Scientist: The surface this minibinder covers is a largely hydrophobic stretch of strands, edged by loops, on a bacterial cupin type-1 domain-containing protein.

The target is: MNQPLKISLNSQNSFKLKDLTMKLSESEAFFDGNTEVHFHFSDLYMVISGKATVIIGNKFTGGVEIEDGEIRNCKIENPVKYEIKKGDLLLIPAGFAHKVKTGRFKFMQFVIKIPYGEVI

The starting binder is: QLDEQAKKLLRIAVEIAAQPTGNPEIDKLKIDSVLGVFGIDLPEDIEILSWRVYEENGKKYLEVKLSNGEIIKLEY

Predicted complex (target, then binder):
């Protein structure tokens, strides 16, 4: 007998596959995310649905290290905007400051964490 | 070098998507997202039934079976 199963996609669950971590991320419409830096891994974004602007820079100032290799709320220097939608992959190399902004649509993506030092 | 980096990123995306998580809904979302990277947008009434990755004659393929009887085969 099959039982009903509900899975929340508004989840912070992580799925570990081999030596890579993949996260499901959902952002509401008109979201303006905090700036982040990851020194120990790169992010690979794979869009599920919606559209987002990702703002990226290789230099930043300020911010607070909340744990080893993780900085939040820094100022992105010389930012570059990347528009992404379903069908796009976006690599954010380790050490690059970035943030996500959404317009009028909810945005969903997978975030694949690639450890620093992997050949890509 | 740019072409090689893009190939590696695509391979990572396909291979992690093809690994089952034990959650069929999440697994279908992963495969659907990868099909989007290949420019394929499935109609809402078509369901992904199964998929596999394999190597044939030195080339890697993602094969996706659909509820309408179609089979998608993509080199990656």
């Amino acid at each position: 007998m099959n039982q009903p199963l509900k899975i929340s996609l508004n989840s912070q669950n992580s799925f570990k596959l081999k030596d890579l971590t993949m996260k499901l991320s959902e952002s509401e419409a008109f979201f303006d995310g905090n700036t982040e830096v990851h020194f120990h891994f790169s992010d690979l974004y794979m869009v599920i649905s919606g559209k987002a602007t990702v703002i990226i820079g290789n230099k930043f100032t300020g911010g607070v290290e909340i744990e080893d290799g993780e900085i939040r709320n820094c100022k992105i220097e010389n930012p570059v905007k990347y528009e992404i939608k379903k069908g796009d992959l976006l690599l954010i190399p380790a050490g690059f400051a970035h943030k996500v902004k959404t317009g009028r649509f909810k945005f969903m993506q997978f975030v694949i964490k690639i450890p620093y030092g992997e050949v890509i | 070098q740019l072409d090689e980096q893009a190939k590696k990123l695509l391979r990572i995306a396909v291979e992690i998507a093809a690994q089952p998580t034990g959650n069929p809904e999440i697994d279908k979302l992963k495969i659907d997202s990868v099909l989007g990277v290949f420019g394929i947008d499935l109609p809402e009434d078509i369901e992904i039934l199964s998929w596999r990755v394999y190597e044939e004659n030195g080339k890697k393929y993602l094969e996706v079976k659909l509820s309408n009887g179609e089979i998608i085969k993509l080199e990656y």

Colleague: All structures and outcomes here are computed, and none has been measured in an experiment. Two binder helices make most of the contacts. The first lies against target residues including Leu20, Leu89 and Ile112, and the second against Met46, Lys86 and Phe110. Each candidate is built on the current lead and compared with it, beginning with the starting binder.

Scientist: What about Ile16Met + Ile26Met + Asp32Gln? In the first helix, Ile16 touches target Leu17, Leu20, Met22 and Ile112. In the second, Ile26 meets target Phe15, and Asp32 forms a salt bridge with Lys86.

Colleague: The set is predicted to be neutral, so the lead stays. The binder shifts, Met16 trades target Leu17 for Thr21, Met26 reaches target Leu24 and Phe110, and the salt bridge disappears. Gains and losses may cancel.

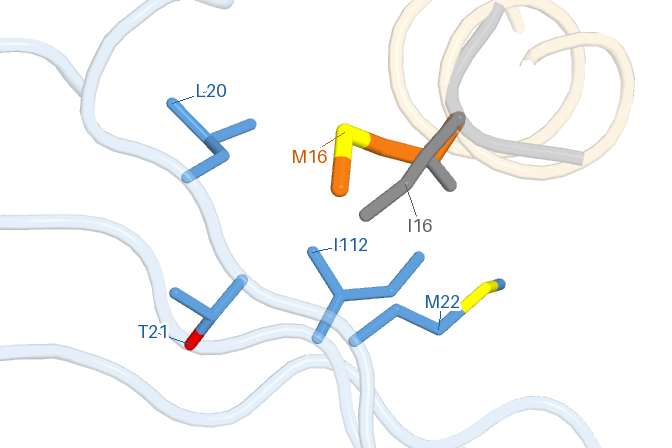
Ile16Met beside target Leu20, Thr21, Met22 and Ile112, with the old side chain gray, the new one orange and target residues blue. Only one of the repeated predictions is pictured each time, with dashes for its possible hydrogen bonds; the text goes by what most predictions agree on, which may be fewer bonds.

Scientist: And Ala13Trp? That first-helix alanine rests against target Leu89.

Colleague: It is computed to be highly unfavorable. No reliable bound arrangement emerges, plausibly because the bulky indole cannot fit where a methyl group sat.

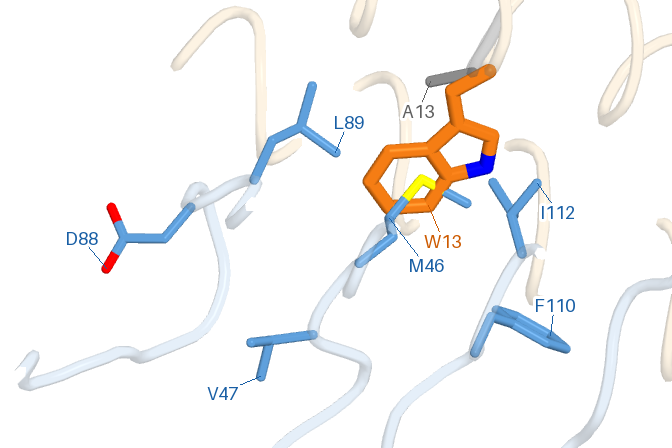
Ala13Trp with target Met46, Leu89, Phe110 and Ile112.

Scientist: Ser33, in the second helix, touches target Met46. What does Ser33Met do?

Colleague: The modelled interaction gets much weaker. Met33 still meets Met46, but the binder moves, and despite some new contacts, its Leu29 leaves target Phe110 and its Val34 leaves Met46. The longer side chain probably pushes the helix out of place.

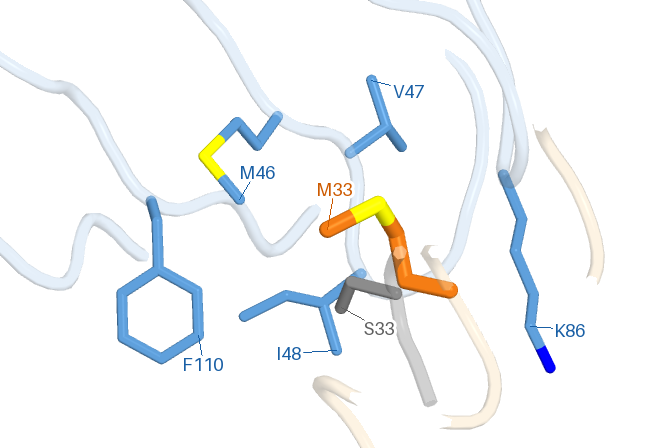
Ser33Met with target Met46, Ile48 and Phe110.

Scientist: How does Ile26Asp fare, at the isoleucine against target Phe15?

Colleague: It is predicted to be deleterious. Asp26 only grazes target Phe110, and binder Ala13 loses target Leu89. A carboxylate is likely a poor substitute in these nonpolar surroundings.

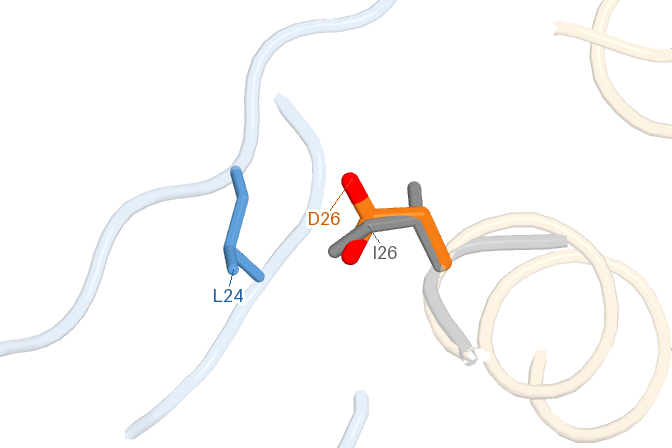
Ile26Asp with target Leu24.

Scientist: Consider Asn23Ser + Leu29Tyr + Val37Ile. Loop residue Asn23 brushes target Ile7, while second-helix Leu29 and Val37 meet target Phe110 and Leu89, respectively.

Colleague: Together they are computed to be strongly unfavorable. Ser23 has no lasting contact, Tyr29 adds target Ile48 and Met108, and Ile37 adds target Met46 and Gly87. The binder shifts and its Val34 loses Met46, so added bulk may spoil the fit, though no single edit can be blamed.

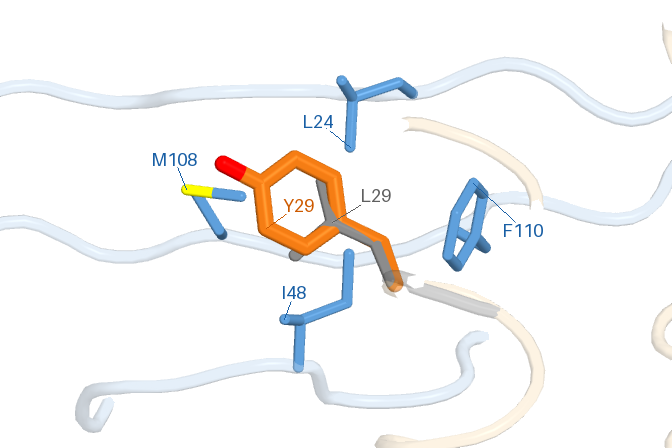
Leu29Tyr with target Leu24, Ile48, Met108 and Phe110.

Scientist: What about Ile16Met alone, replacing the isoleucine against target Leu17, Leu20, Met22 and Ile112?

Colleague: The modelled interaction gets stronger, and this becomes the current lead. Met16 again exchanges Leu17 for target Thr21 and keeps the rest, while binder Ser33 gains target Phe110. Flexible, unbranched methionine may follow this surface better. Its earlier companions, Ile26Met + Asp32Gln, apparently offset the benefit.

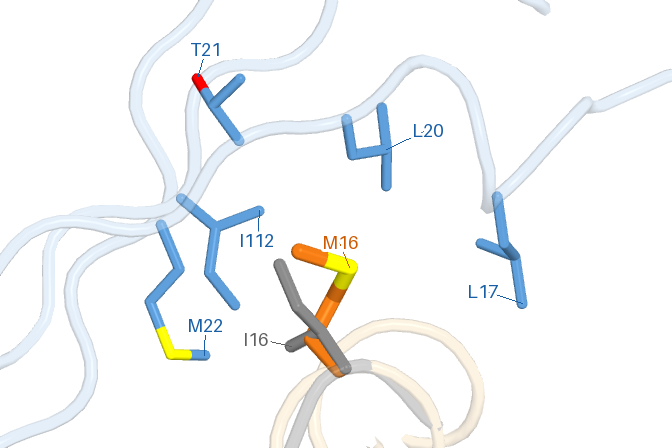
Ile16Met with target Leu17, Leu20, Thr21, Met22 and Ile112.

Scientist: Leu10, in the first helix, only skims target Leu89. What happens with Leu10Phe?

Colleague: That edit is computed to be unfavorable. The ring sits more fully against Leu89, so the contacts do not explain the decline.

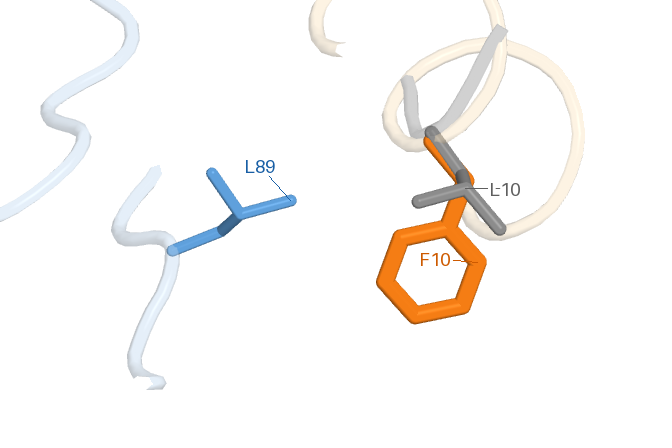
Leu10Phe with target Leu89.

Scientist: And Ser33Thr, where the serine now touches target Met46 and Phe110?

Colleague: It is predicted to be beneficial and joins Met16 in the current lead. Thr33 keeps those contacts and adds target Ile48. Binder Leu29 also reaches Ile48, and binder Ile12 meets target Ile114. One extra methyl seems to fill a small space that cannot comfortably hold methionine.

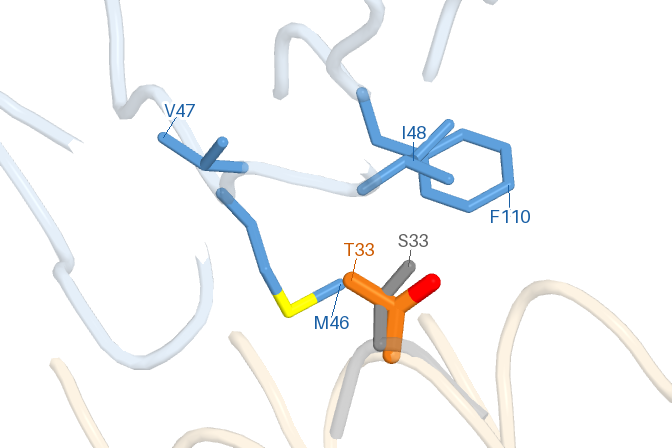
Ser33Thr with target Met46, Val47, Ile48 and Phe110.

Scientist: Take Ala13Gly + Ala17Lys + Thr33Ala. Ala13 meets target Leu89, first-helix Ala17 grazes Met22, and Thr33 lies against Met46, Ile48 and Phe110.

Colleague: This candidate is predicted to be severely deleterious, and its placement on the target is uncertain. Trimming two packed side chains and putting a charge near hydrophobic residues could each contribute.

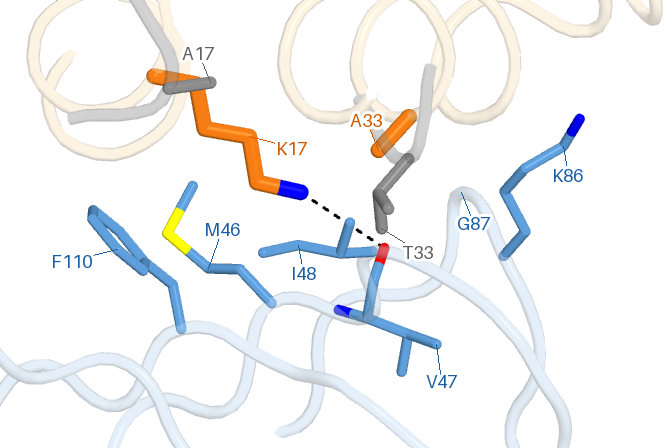
Thr33Ala + Ala17Lys with target Met46, Ile48, Lys86 and Phe110.

Scientist: What of Leu10Phe + Leu29Tyr + Asp32Ser? On the target, Leu10 skims Leu89, Leu29 touches Ile48 and Phe110, and Asp32 pairs with Lys86.

Colleague: The modelled interaction gets far weaker, with no dependable complex to inspect. Serine cannot make the salt bridge, and both aromatic edits appeared in earlier unfavorable candidates, but their shares here are unknown.

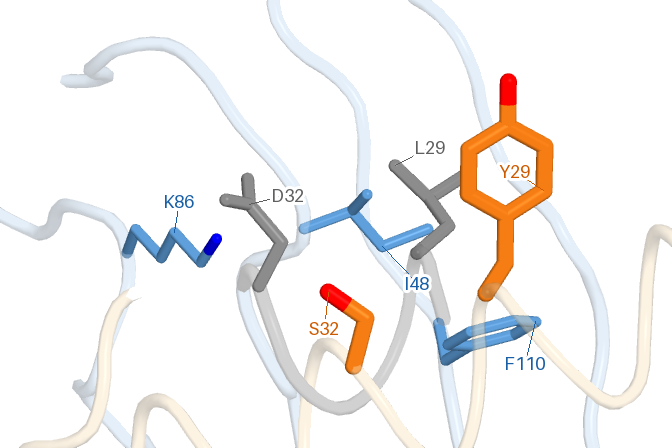
Leu29Tyr + Asp32Ser with target Ile48, Lys86 and Phe110.

Scientist: How about Ala6Gly + Ala17Ser + Glu44Asp? First-helix Ala6 and loop residue Glu44 have no persistent target contact, and Ala17 grazes target Met22.

Colleague: The combination is computed to be favorable, and all three enter the current lead. Gly6 and Asp44 still lack steady partners, Ser17 lightly touches target Met22 and Met46, and binder Leu9 gains target Ile120. These small changes neither clearly explain the gain nor single out an edit.

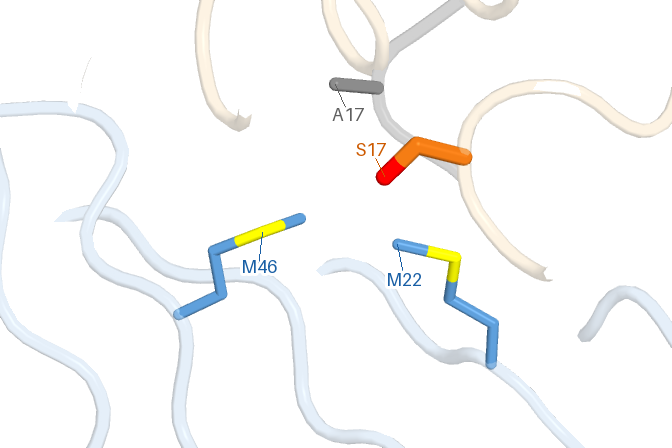
Ala17Ser with target Met22 and Met46.

Scientist: Asp41, in a binder loop, forms a salt bridge with target Lys86. What does Asp41Glu do?

Colleague: It is predicted to be neutral, so Asp41 stays. Glu41 keeps the bridge, and binder Glu15 picks up target Leu17. The flexible lysine can probably accommodate either acid.

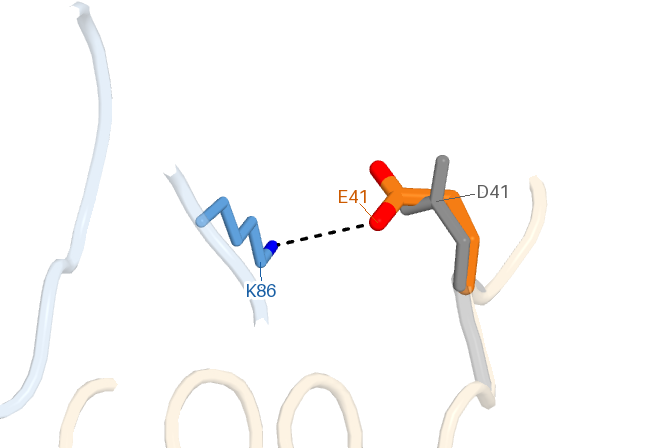
Asp41Glu with target Lys86.

Scientist: And Gln19Asp? That loop glutamine has no stable target contact in the current lead.

Colleague: The modelled interaction is about the same, and the edit is not kept. Aspartate finds no partner either, which likely explains the indifference.

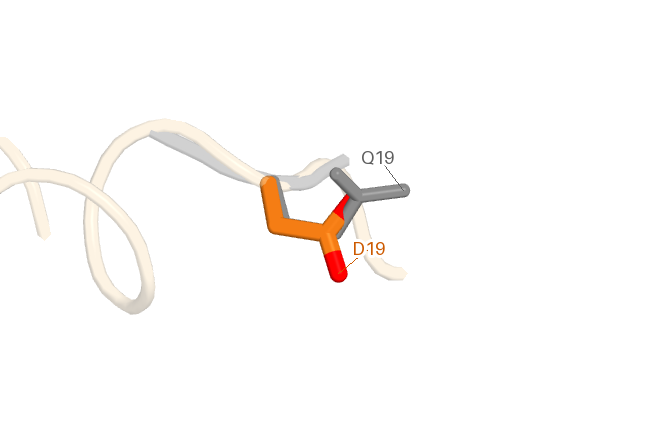
Gln19Asp, with no target residue near enough to be drawn.

Scientist: Consider Lys30Phe + Thr33Leu + Asp41Glu. Second-helix Lys30 lies against target Met22 and Phe110, Thr33 meets Met46, Ile48 and Phe110, and Asp41 pairs with Lys86.

Colleague: These are computed to be very unfavorable, and no trustworthy binding position emerges. Since Asp41Glu alone is neutral, crowding near target Phe110 by one or both of the other edits is the likelier cause.

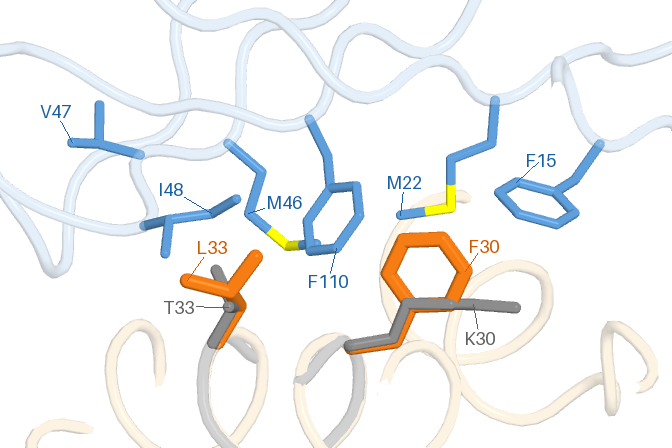
Thr33Leu + Lys30Phe with target Met22, Met46, Ile48 and Phe110.

Scientist: What about Leu10Ile, at the leucine skimming target Leu89?

Colleague: The swap is predicted to be neutral, leaving the lead unchanged. Ile10 brushes target Ile7, Ser11, Gln12 and Leu89, perhaps too lightly to matter.

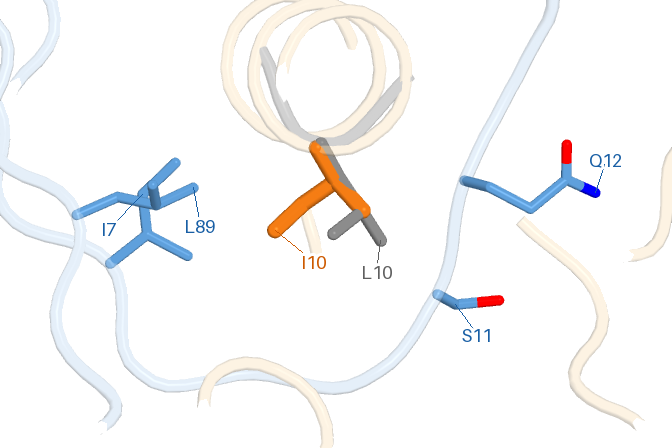
Leu10Ile with target Ile7, Ser11, Gln12 and Leu89.

Scientist: Ser17 lightly touches target Met22 and Met46. How does Ser17Glu fare?

Colleague: The modelled interaction gets much weaker. Glu17 presses against both methionines and target Phe110, binder Ala13 moves from target Leu89 to Met46, and binder Val37 loses Met46. Burying a charge among nonpolar side chains probably costs more than the added contact returns.

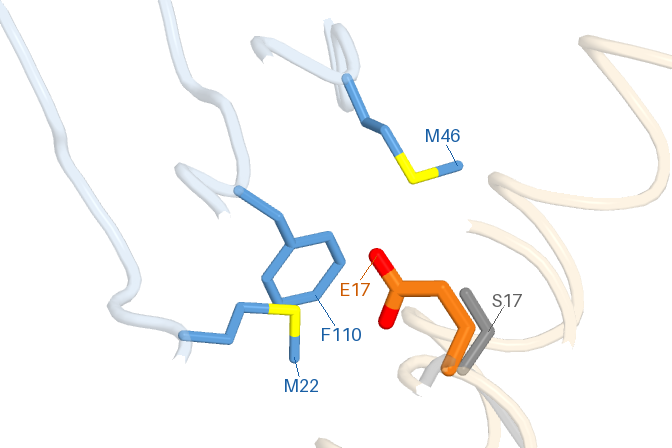
Ser17Glu with target Met22, Met46 and Phe110.

Scientist: Which design comes out best overall?

Colleague: The one carrying Ala6Gly + Ile16Met + Ala17Ser + Ser33Thr + Glu44Asp. Its modelled interaction is far stronger than the starting binder's, and its interface is predicted with confidence.

Its sequence is: QLDEQGKKLLRIAVEMSAQPTGNPEIDKLKIDTVLGVFGIDLPDDIEILSWRVYEENGKKYLEVKLSNGEIIKLEY

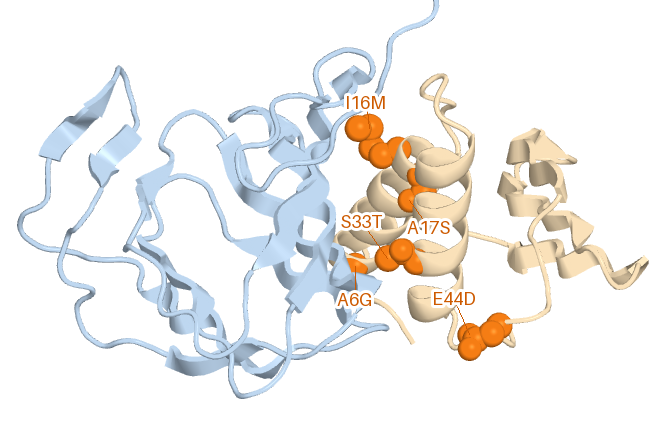
The whole final complex, with the target pale blue, the binder pale orange and side chains that differ from the start as orange spheres.

Scientist: So what does this target want from a binder?

Colleague: The predictions favor closely fitted, mostly nonpolar side chains on both helices. On the first, that means methionine at 16 against target Leu20, Thr21, Met22 and Ile112, and a small alanine at 13 against Leu89. Binder Leu9 and Ile12 extend the hydrophobic face, while Gln5 and Lys8 rest on the target's C-terminal end. Position 17 appears to suit something small and uncharged.

On the second helix, they favor threonine at 33 against target Met46, Ile48 and Phe110, surrounded by binder Leu29, Lys30, Val34 and Val37, with a nonpolar residue at 26. Acids at binder positions 32 and 41 pair with target Lys86, and either aspartate or glutamate serves at 41.

They disfavor bulky side chains at 13 and 33, phenylalanine at 10, and carboxylates at 17 and 26. Several candidates gain contacts and still fare worse, so matching each side chain's size and polarity to its site seems to matter more than touching more of the target.